Mutations in a nanobody directed at the GlcG protein

A leucine, set in a loop between a pair of glycines and a proline, marks the site examined here on the GlcG protein of Alphaproteobacteria. Charged residues on nearby helices surround this largely nonpolar patch. The binder is a 118-residue nanobody (VHH). All structures are predicted, and every binding outcome is computed from their interfaces rather than measured.

Target sequence: MVALATATQIAQTAFTEGEKHGVTVMSVVVTDAGGHIRLAMRSDSQGIFGVDTATGKARTALGFNRTSLHLSKIFTDPCAVAAITAATGGAFVPLGGGVVVQQDGVTVGAAAVSGGLPDVDEAIIVAAVEAAGLTVLR

Starting nanobody: EVQLVESGGGVVQPGGSLRLSCAASGFTISDQIIAWYRQAAGIERELIASISSKKRTYYVDSVKGRFTISRDNSENTMYLQMNSLRAEDTGLYYCARSEKYFPDLLYWGQGTLVTVSS

Predicted structure:
Amino acid sequence: MVALATATQIAQTAFTEGEKHGVTVMSVVVTDAGGHIRLAMRSDSQGIFGVDTATGKARTALGFNRTSLHLSKIFTDPCAVAAITAATGGAFVPLGGGVVVQQDGVTVGAAAVSGGLPDVDEAIIVAAVEAAGLTVLR
Amino acid sequence: EVQLVESGGGVVQPGGSLRLSCAASGFTISDQIIAWYRQAAGIERELIASISSKKRTYYVDSVKGRFTISRDNSENTMYLQMNSLRAEDTGLYYCARSEKYFPDLLYWGQGTLVTVSS
């Protein structure tokens, strides 16, 4: 399970990484292995659904054991997306930026960014997770 | 109507250069995140470069140092300068813009083909 101290480090690093790429308005969410929020941080100027979107990305990655960016490239049929969104009670957010977090090959949580382009959001959160000494399930 | 139109694609030898253009109409690019994506045969469309409204850039490692993204807000046009081209750079190049407040929502051009071959 990802500890609060580690989740805090991931989120702070994600904001630093975002600055490098011009993503200054964003949310970062870190969940436990059950997909429940350990930490959420949202930029002062981001709209209130930033945390909801990032939480969905993290839970989506966790639920499929794939990055939400990869899932966004697979689930392109609107009917399939609607069906899975309904089946998961609105939790399915197949947009890039959410990843599964592992320690020694064991899933300990998920993490996500929402604020920039999907590919950049993923790059930010991957860098933040790896800087914390953890790995991302690819 | 809102459009992004790519141009400048073509056939070039390895080591060569190309400059791609993306002309925007129906909106202004001045406060938009603008990006170039590439789709090689059998591969999903991938981000290669982006530039924010404050001119902060992102490049994937495979193009870093060889490609330069730029914007000309007065001409409502984005550019991709591609130098030291390699065979693996062959693909369909799309420009894209994002929504300001929801950047996960992307709008695409039709693409321009770049072929790098001897």

Numbering runs sequentially along each chain and follows no antibody scheme. Residues belong to the nanobody unless assigned to the target. The baseline is the best design so far, initially the starting nanobody.

(1) S50W appears, in the prediction, to have no real effect on binding. In CDR2, S50 only grazes target L117 and V120, whereas tryptophan rests against both and against target H21. Framework E44 gains a salt bridge to target K73, but Y58 loses target V120 and A123, so gains and losses may cancel. The baseline is unchanged.

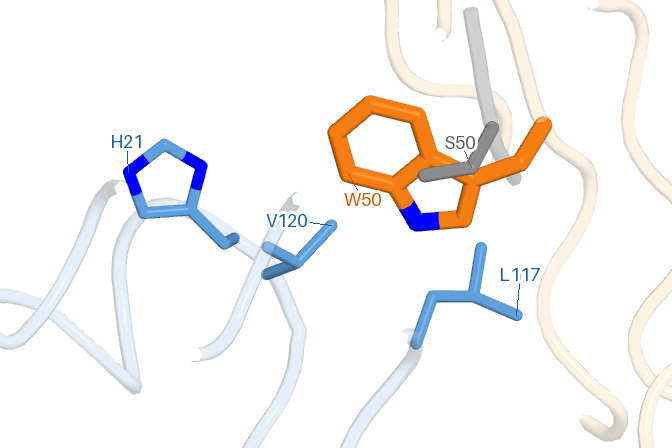
S50W is shown with the old side chain in gray, the new one in orange, and target H21, L117 and V120 in blue. In every panel, a dashed line is a polar contact in that particular model; the description keeps to bonds found in a majority of the models.

(2) It seems from the model that the T57N/Y58L variant binds less strongly than the baseline. In CDR2, the Y58 ring spans target H21, V120 and A123, while the smaller leucine reaches only the histidine. N57 also gives up the threonine's faint contact with target K20 and H21. Reduced coverage is a plausible cause, although the mutations are not separated. Neither is kept.

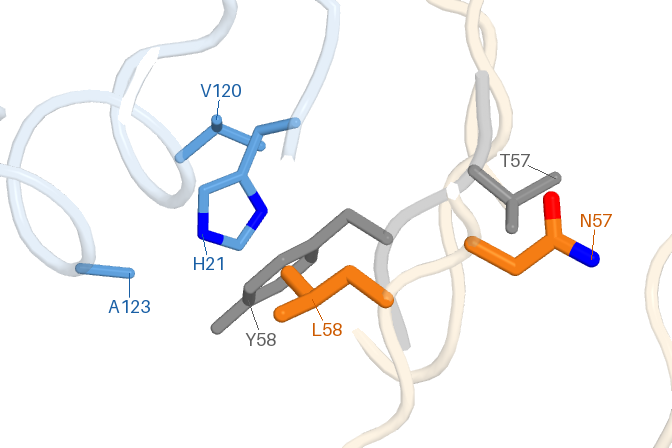
T57N/Y58L is shown with target H21, V120 and A123.

(3) The predicted effect of I33L/P103E on binding is strongly negative. Position 33 in CDR1 still meets target L117, and position 103 in CDR3 still lies against target G115 and G116, so the contacts do not explain the drop. Replacing proline may loosen the loop and leave a charge against glycines that cannot balance it, but I33L could also contribute. Both are discarded.

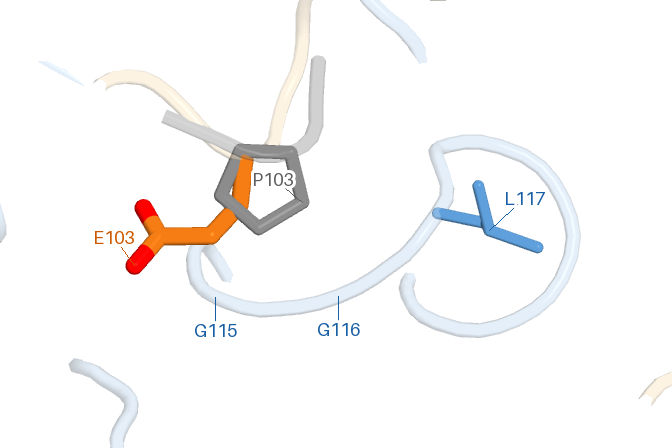
P103E is shown with target G115, G116 and L117.

(4) With A35V/D104L in place, predicted binding falls sharply. In CDR3, D104 forms a salt bridge with target K57 and touches target L95. Leucine cannot pair with a charge and lies against target P118 instead, while position 35 in CDR1 stays marginal to target L117. The nanobody shifts its pose, parting I33 from target L117 and breaking the hydrogen bond from framework Y37 to target D119. The lost charge pair may be partly responsible, and the baseline stands.

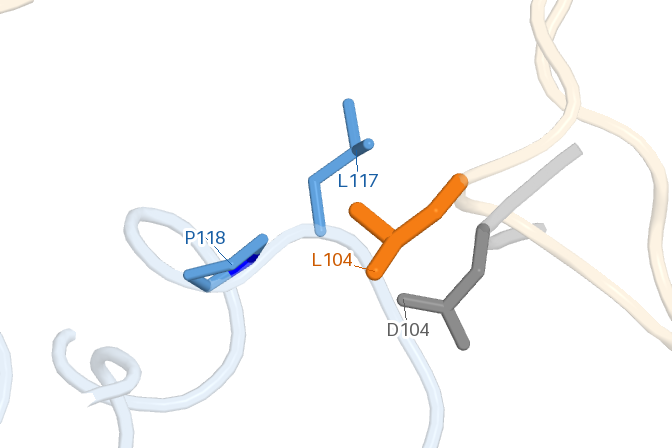
D104L is shown with target L117 and P118, with the old binder laid onto the new pose.

(5) Under Y58M/P103G, the computed affinity moves steeply downward. Methionine only brushes target H21 and leaves target V120 and A123, while glycine skims the target G115 and G116 surface that proline covers. Two rings give way to flexible residues, which probably costs both packing and rigidity despite new hydrogen bonds from R56 and D104. Neither mutation is retained.

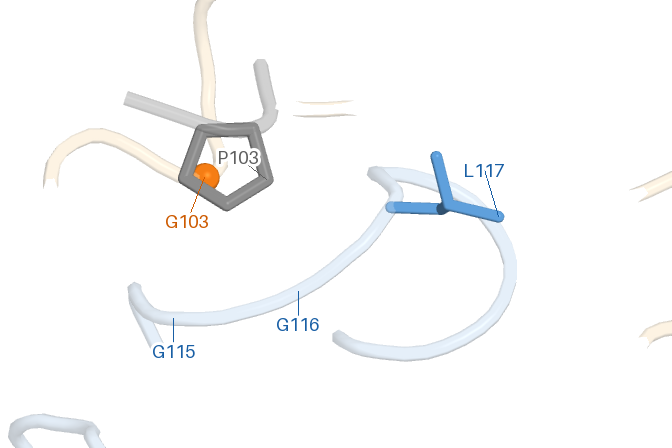
P103G is shown with target G115, G116 and L117.

(6) The I33Y/S98F variant looks, by prediction, like a much worse binder than the baseline. I33 sits against target L117, and S98 in CDR3 lies at the edge of the same leucine. Two aromatic rings might crowd this space, but the variant cannot be placed reliably on the target, so its contacts are unknown. It is set aside.

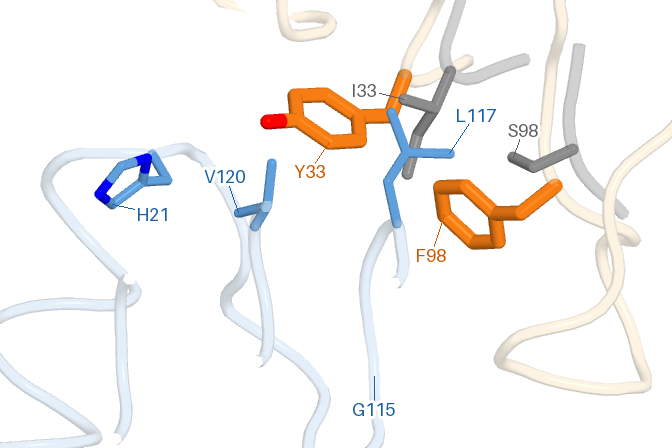
I33Y/S98F is shown with target H21, G115, L117 and V120.

(7) I34L/K54E appears to improve predicted binding. Neither position 34 in CDR1 nor position 54 in CDR2 holds a lasting contact with the target, before or after, although L106 now reaches target L117. The benefit may be indirect, through loop positioning or altered charge, and cannot be assigned to either mutation alone. This variant becomes the baseline.

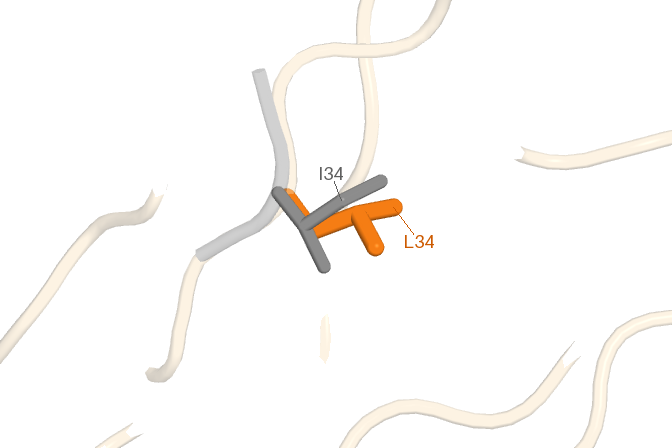
I34L is shown, with no target residue close enough to draw.

(8) It seems that the L106Y variant binds far less strongly than the baseline in the model. Like leucine, this CDR3 tyrosine lies against target L117 and P118. Elsewhere, K100 and Y101 gain contact with target V25, while Y58 loses target V120 and A123, and P103 loses target G116. The larger side chain may disturb the fit of the surrounding interface. L106 stays.

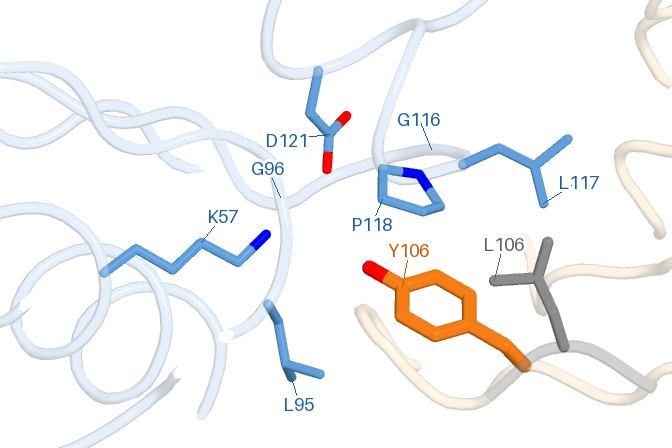
L106Y is shown with target K57, L95, G96, G116, L117, P118 and D121.

(9) The computed effect of Y58W/D104N on binding is strongly negative. Tryptophan adds a hydrogen bond to target H21 but loses target A123. Asparagine removes the like-charge approach to target D121 and hydrogen-bonds to target K57, D121 and the G116 backbone, at the expense of the salt bridge. The added hydrogen bonds apparently do not repay what is lost, though either mutation could dominate. The baseline stands.

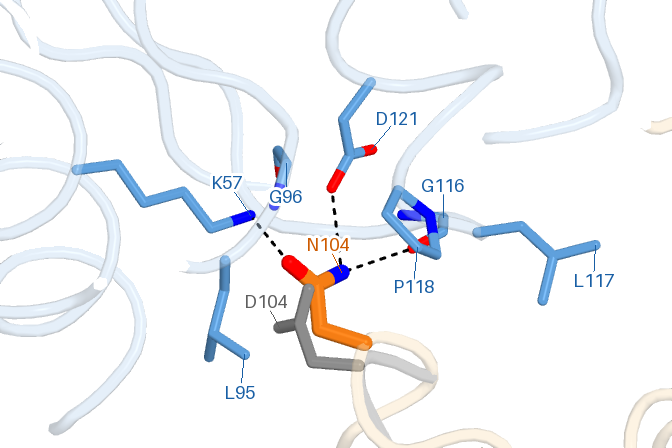
D104N is shown with target K57, L95, G96, G116, L117, P118 and D121.

(10) With D104S in place, predicted binding falls. Serine keeps the contact with target L95 but offers target K57 only a neutral hydrogen bond. Y58 also loses target A123, and L106 loses target L117. This single mutation suggests that, in this background, aspartate's attraction to the lysine outweighs its repulsion from target D121. D104 is retained.

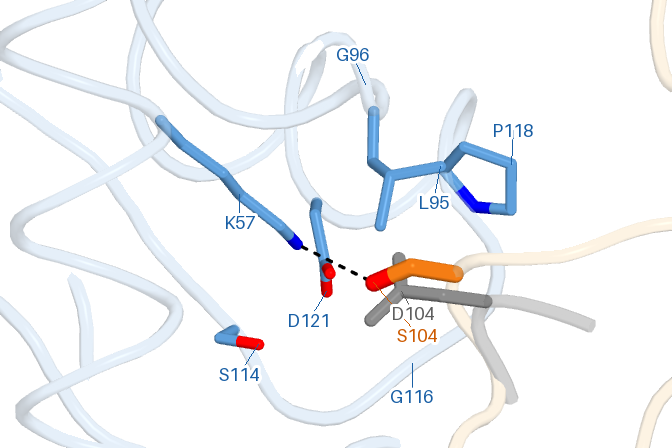
D104S is shown with target K57, L95, G96, S114, G116, P118 and D121.

(11) Under Y101L, the modelled affinity moves upward. Neither tyrosine nor leucine at this CDR3 position engages the target consistently, so the contacts offer no explanation. The mutation may influence how the loop presents F102, P103 and D104. It joins I34L/K54E in the baseline.

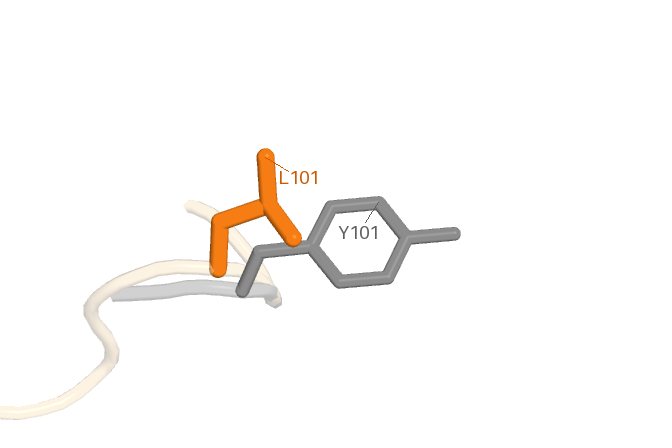
Y101L is shown, with no target residue near enough to include.

(12) The I33W variant looks like neither a better nor a worse binder than the baseline in the prediction. Isoleucine meets only target L117, whereas tryptophan also covers target G22, V23 and G116. Glycines leave flat backbone accessible to a ring, but the cost of accommodating this bulky one may offset the wider contact. The mutation is not carried forward.

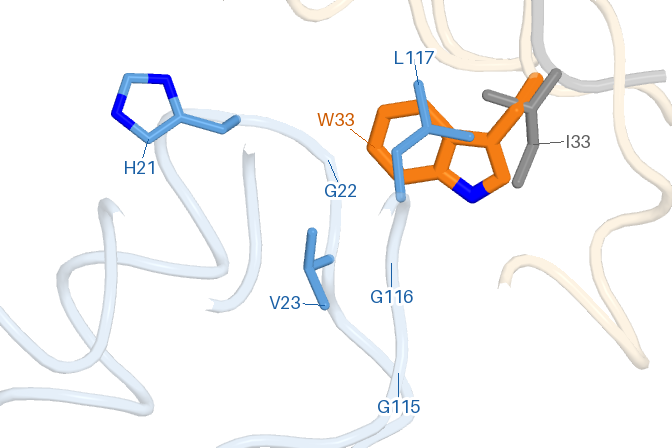
I33W is shown with target H21, G22, V23, G115, G116 and L117.

(13) K55G appears to leave predicted binding about the same. This CDR2 position makes no persistent target contact as lysine or glycine, which probably explains why its charge and side chain can be spared. The baseline keeps K55.

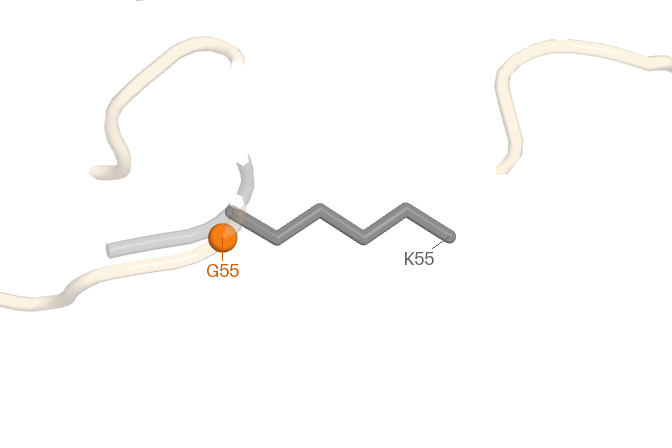
K55G is shown, with no target residue within drawing range.

(14) It seems from the computation that the D104T/L106W variant binds far less strongly than the baseline. Threonine still touches target L95 but forms no salt bridge with target K57. Tryptophan covers target L117 and P118, where leucine in the current baseline meets only the proline. Lost charge and excess bulk may both contribute, in line with variants 10 and 8. Both mutations are dropped.

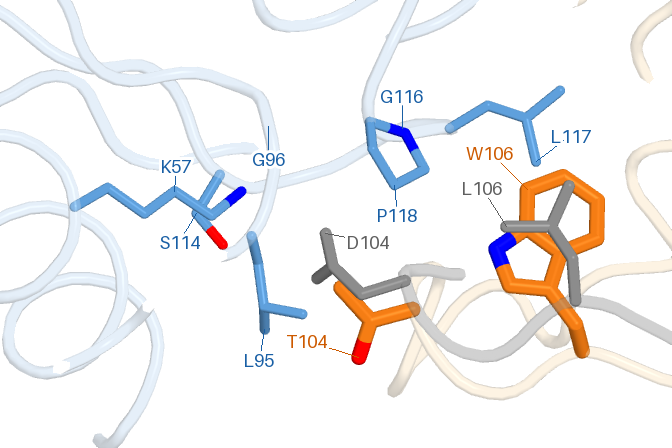
D104T/L106W is shown with target K57, L95, G96, S114, G116, L117 and P118.

(15) The predicted effect of R56K/D104S on binding is roughly neutral. In CDR2, lysine loses the arginine's hydrogen bond to the target E19 backbone, keeps target G22 and adds target H21. Serine retains only target L95. Since D104S alone is unfavorable in variant 10, R56K or the intervening Y101L may compensate, and the salt bridge does not seem indispensable. The baseline is unchanged.

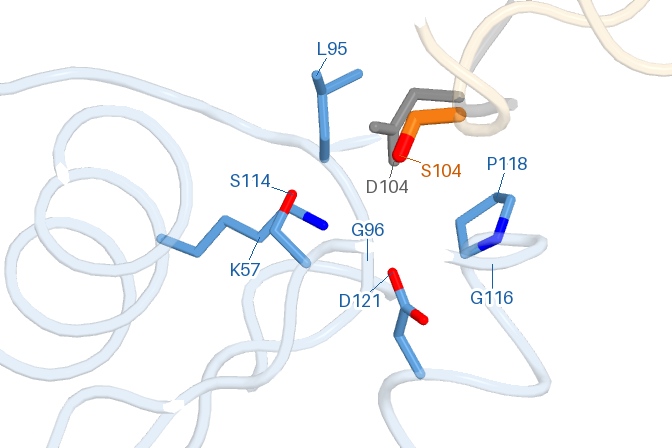
D104S is shown with target K57, L95, G96, S114, G116, P118 and D121.

(16) With I33F/E54D in place, predicted binding rises. Phenylalanine extends the contact at position 33 from target L117 to target G22, V23 and G116. D54 grazes target G22, which E54 does not, and R56 gains target K20. Tryptophan reaches the same residues as phenylalanine without benefit in variant 12, so wider coverage alone is an insufficient explanation. The smaller ring may fit more easily, or E54D may contribute. Both mutations are kept.

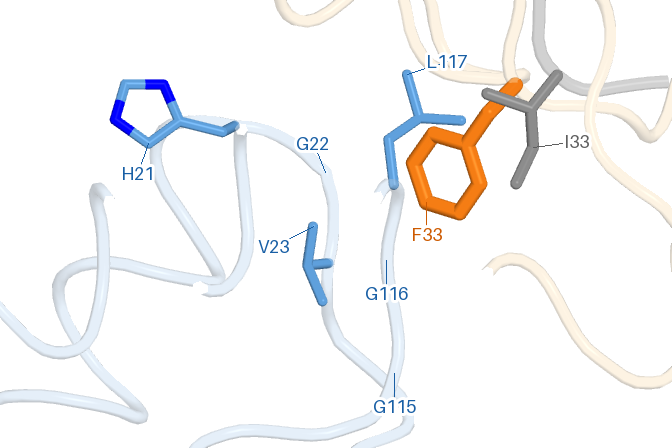
I33F is shown with target H21, G22, V23, G115, G116 and L117.

Variant 16 is the best design overall. It carries I33F/I34L/K54D/Y101L relative to the starting nanobody, is predicted to bind far more strongly, and has a confidently modelled interface.

Final nanobody: EVQLVESGGGVVQPGGSLRLSCAASGFTISDQFLAWYRQAAGIERELIASISSDKRTYYVDSVKGRFTISRDNSENTMYLQMNSLRAEDTGLYYCARSEKLFPDLLYWGQGTLVTVSS

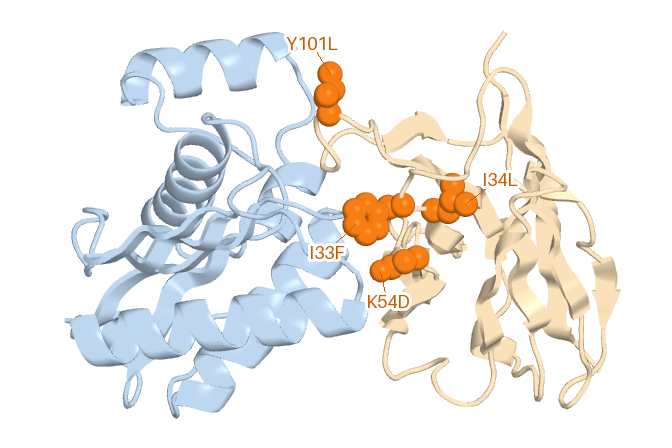
The final complex is shown with the target in pale blue, the binder in pale orange, and the side chains that differ from the start as orange spheres.

Against this target, the predictions favor closely fitted nonpolar side chains around the target loop from G115 to P118: P103 on the glycines, L106 on the proline, and F33, tested only alongside D54, on the leucine. They also favor Y58 across target H21, V120 and A123, although its replacements all come paired with other mutations. F102 extends the packing to target T53 and L95.

Polar partners surround this patch. D104 pairs with target K57, and no variant replacing it improves predicted binding, though serine is tolerated in one combination. R56 pairs with target E19, and Y37, never varied, hydrogen-bonds to target D119. Positions outside direct contact also matter, as Y101L and I34L/K54E indicate. The predictions disfavor a large aromatic at 106, aromatics at both 33 and 98, variants that replace Y58 or P103, and most that remove the charge at 104.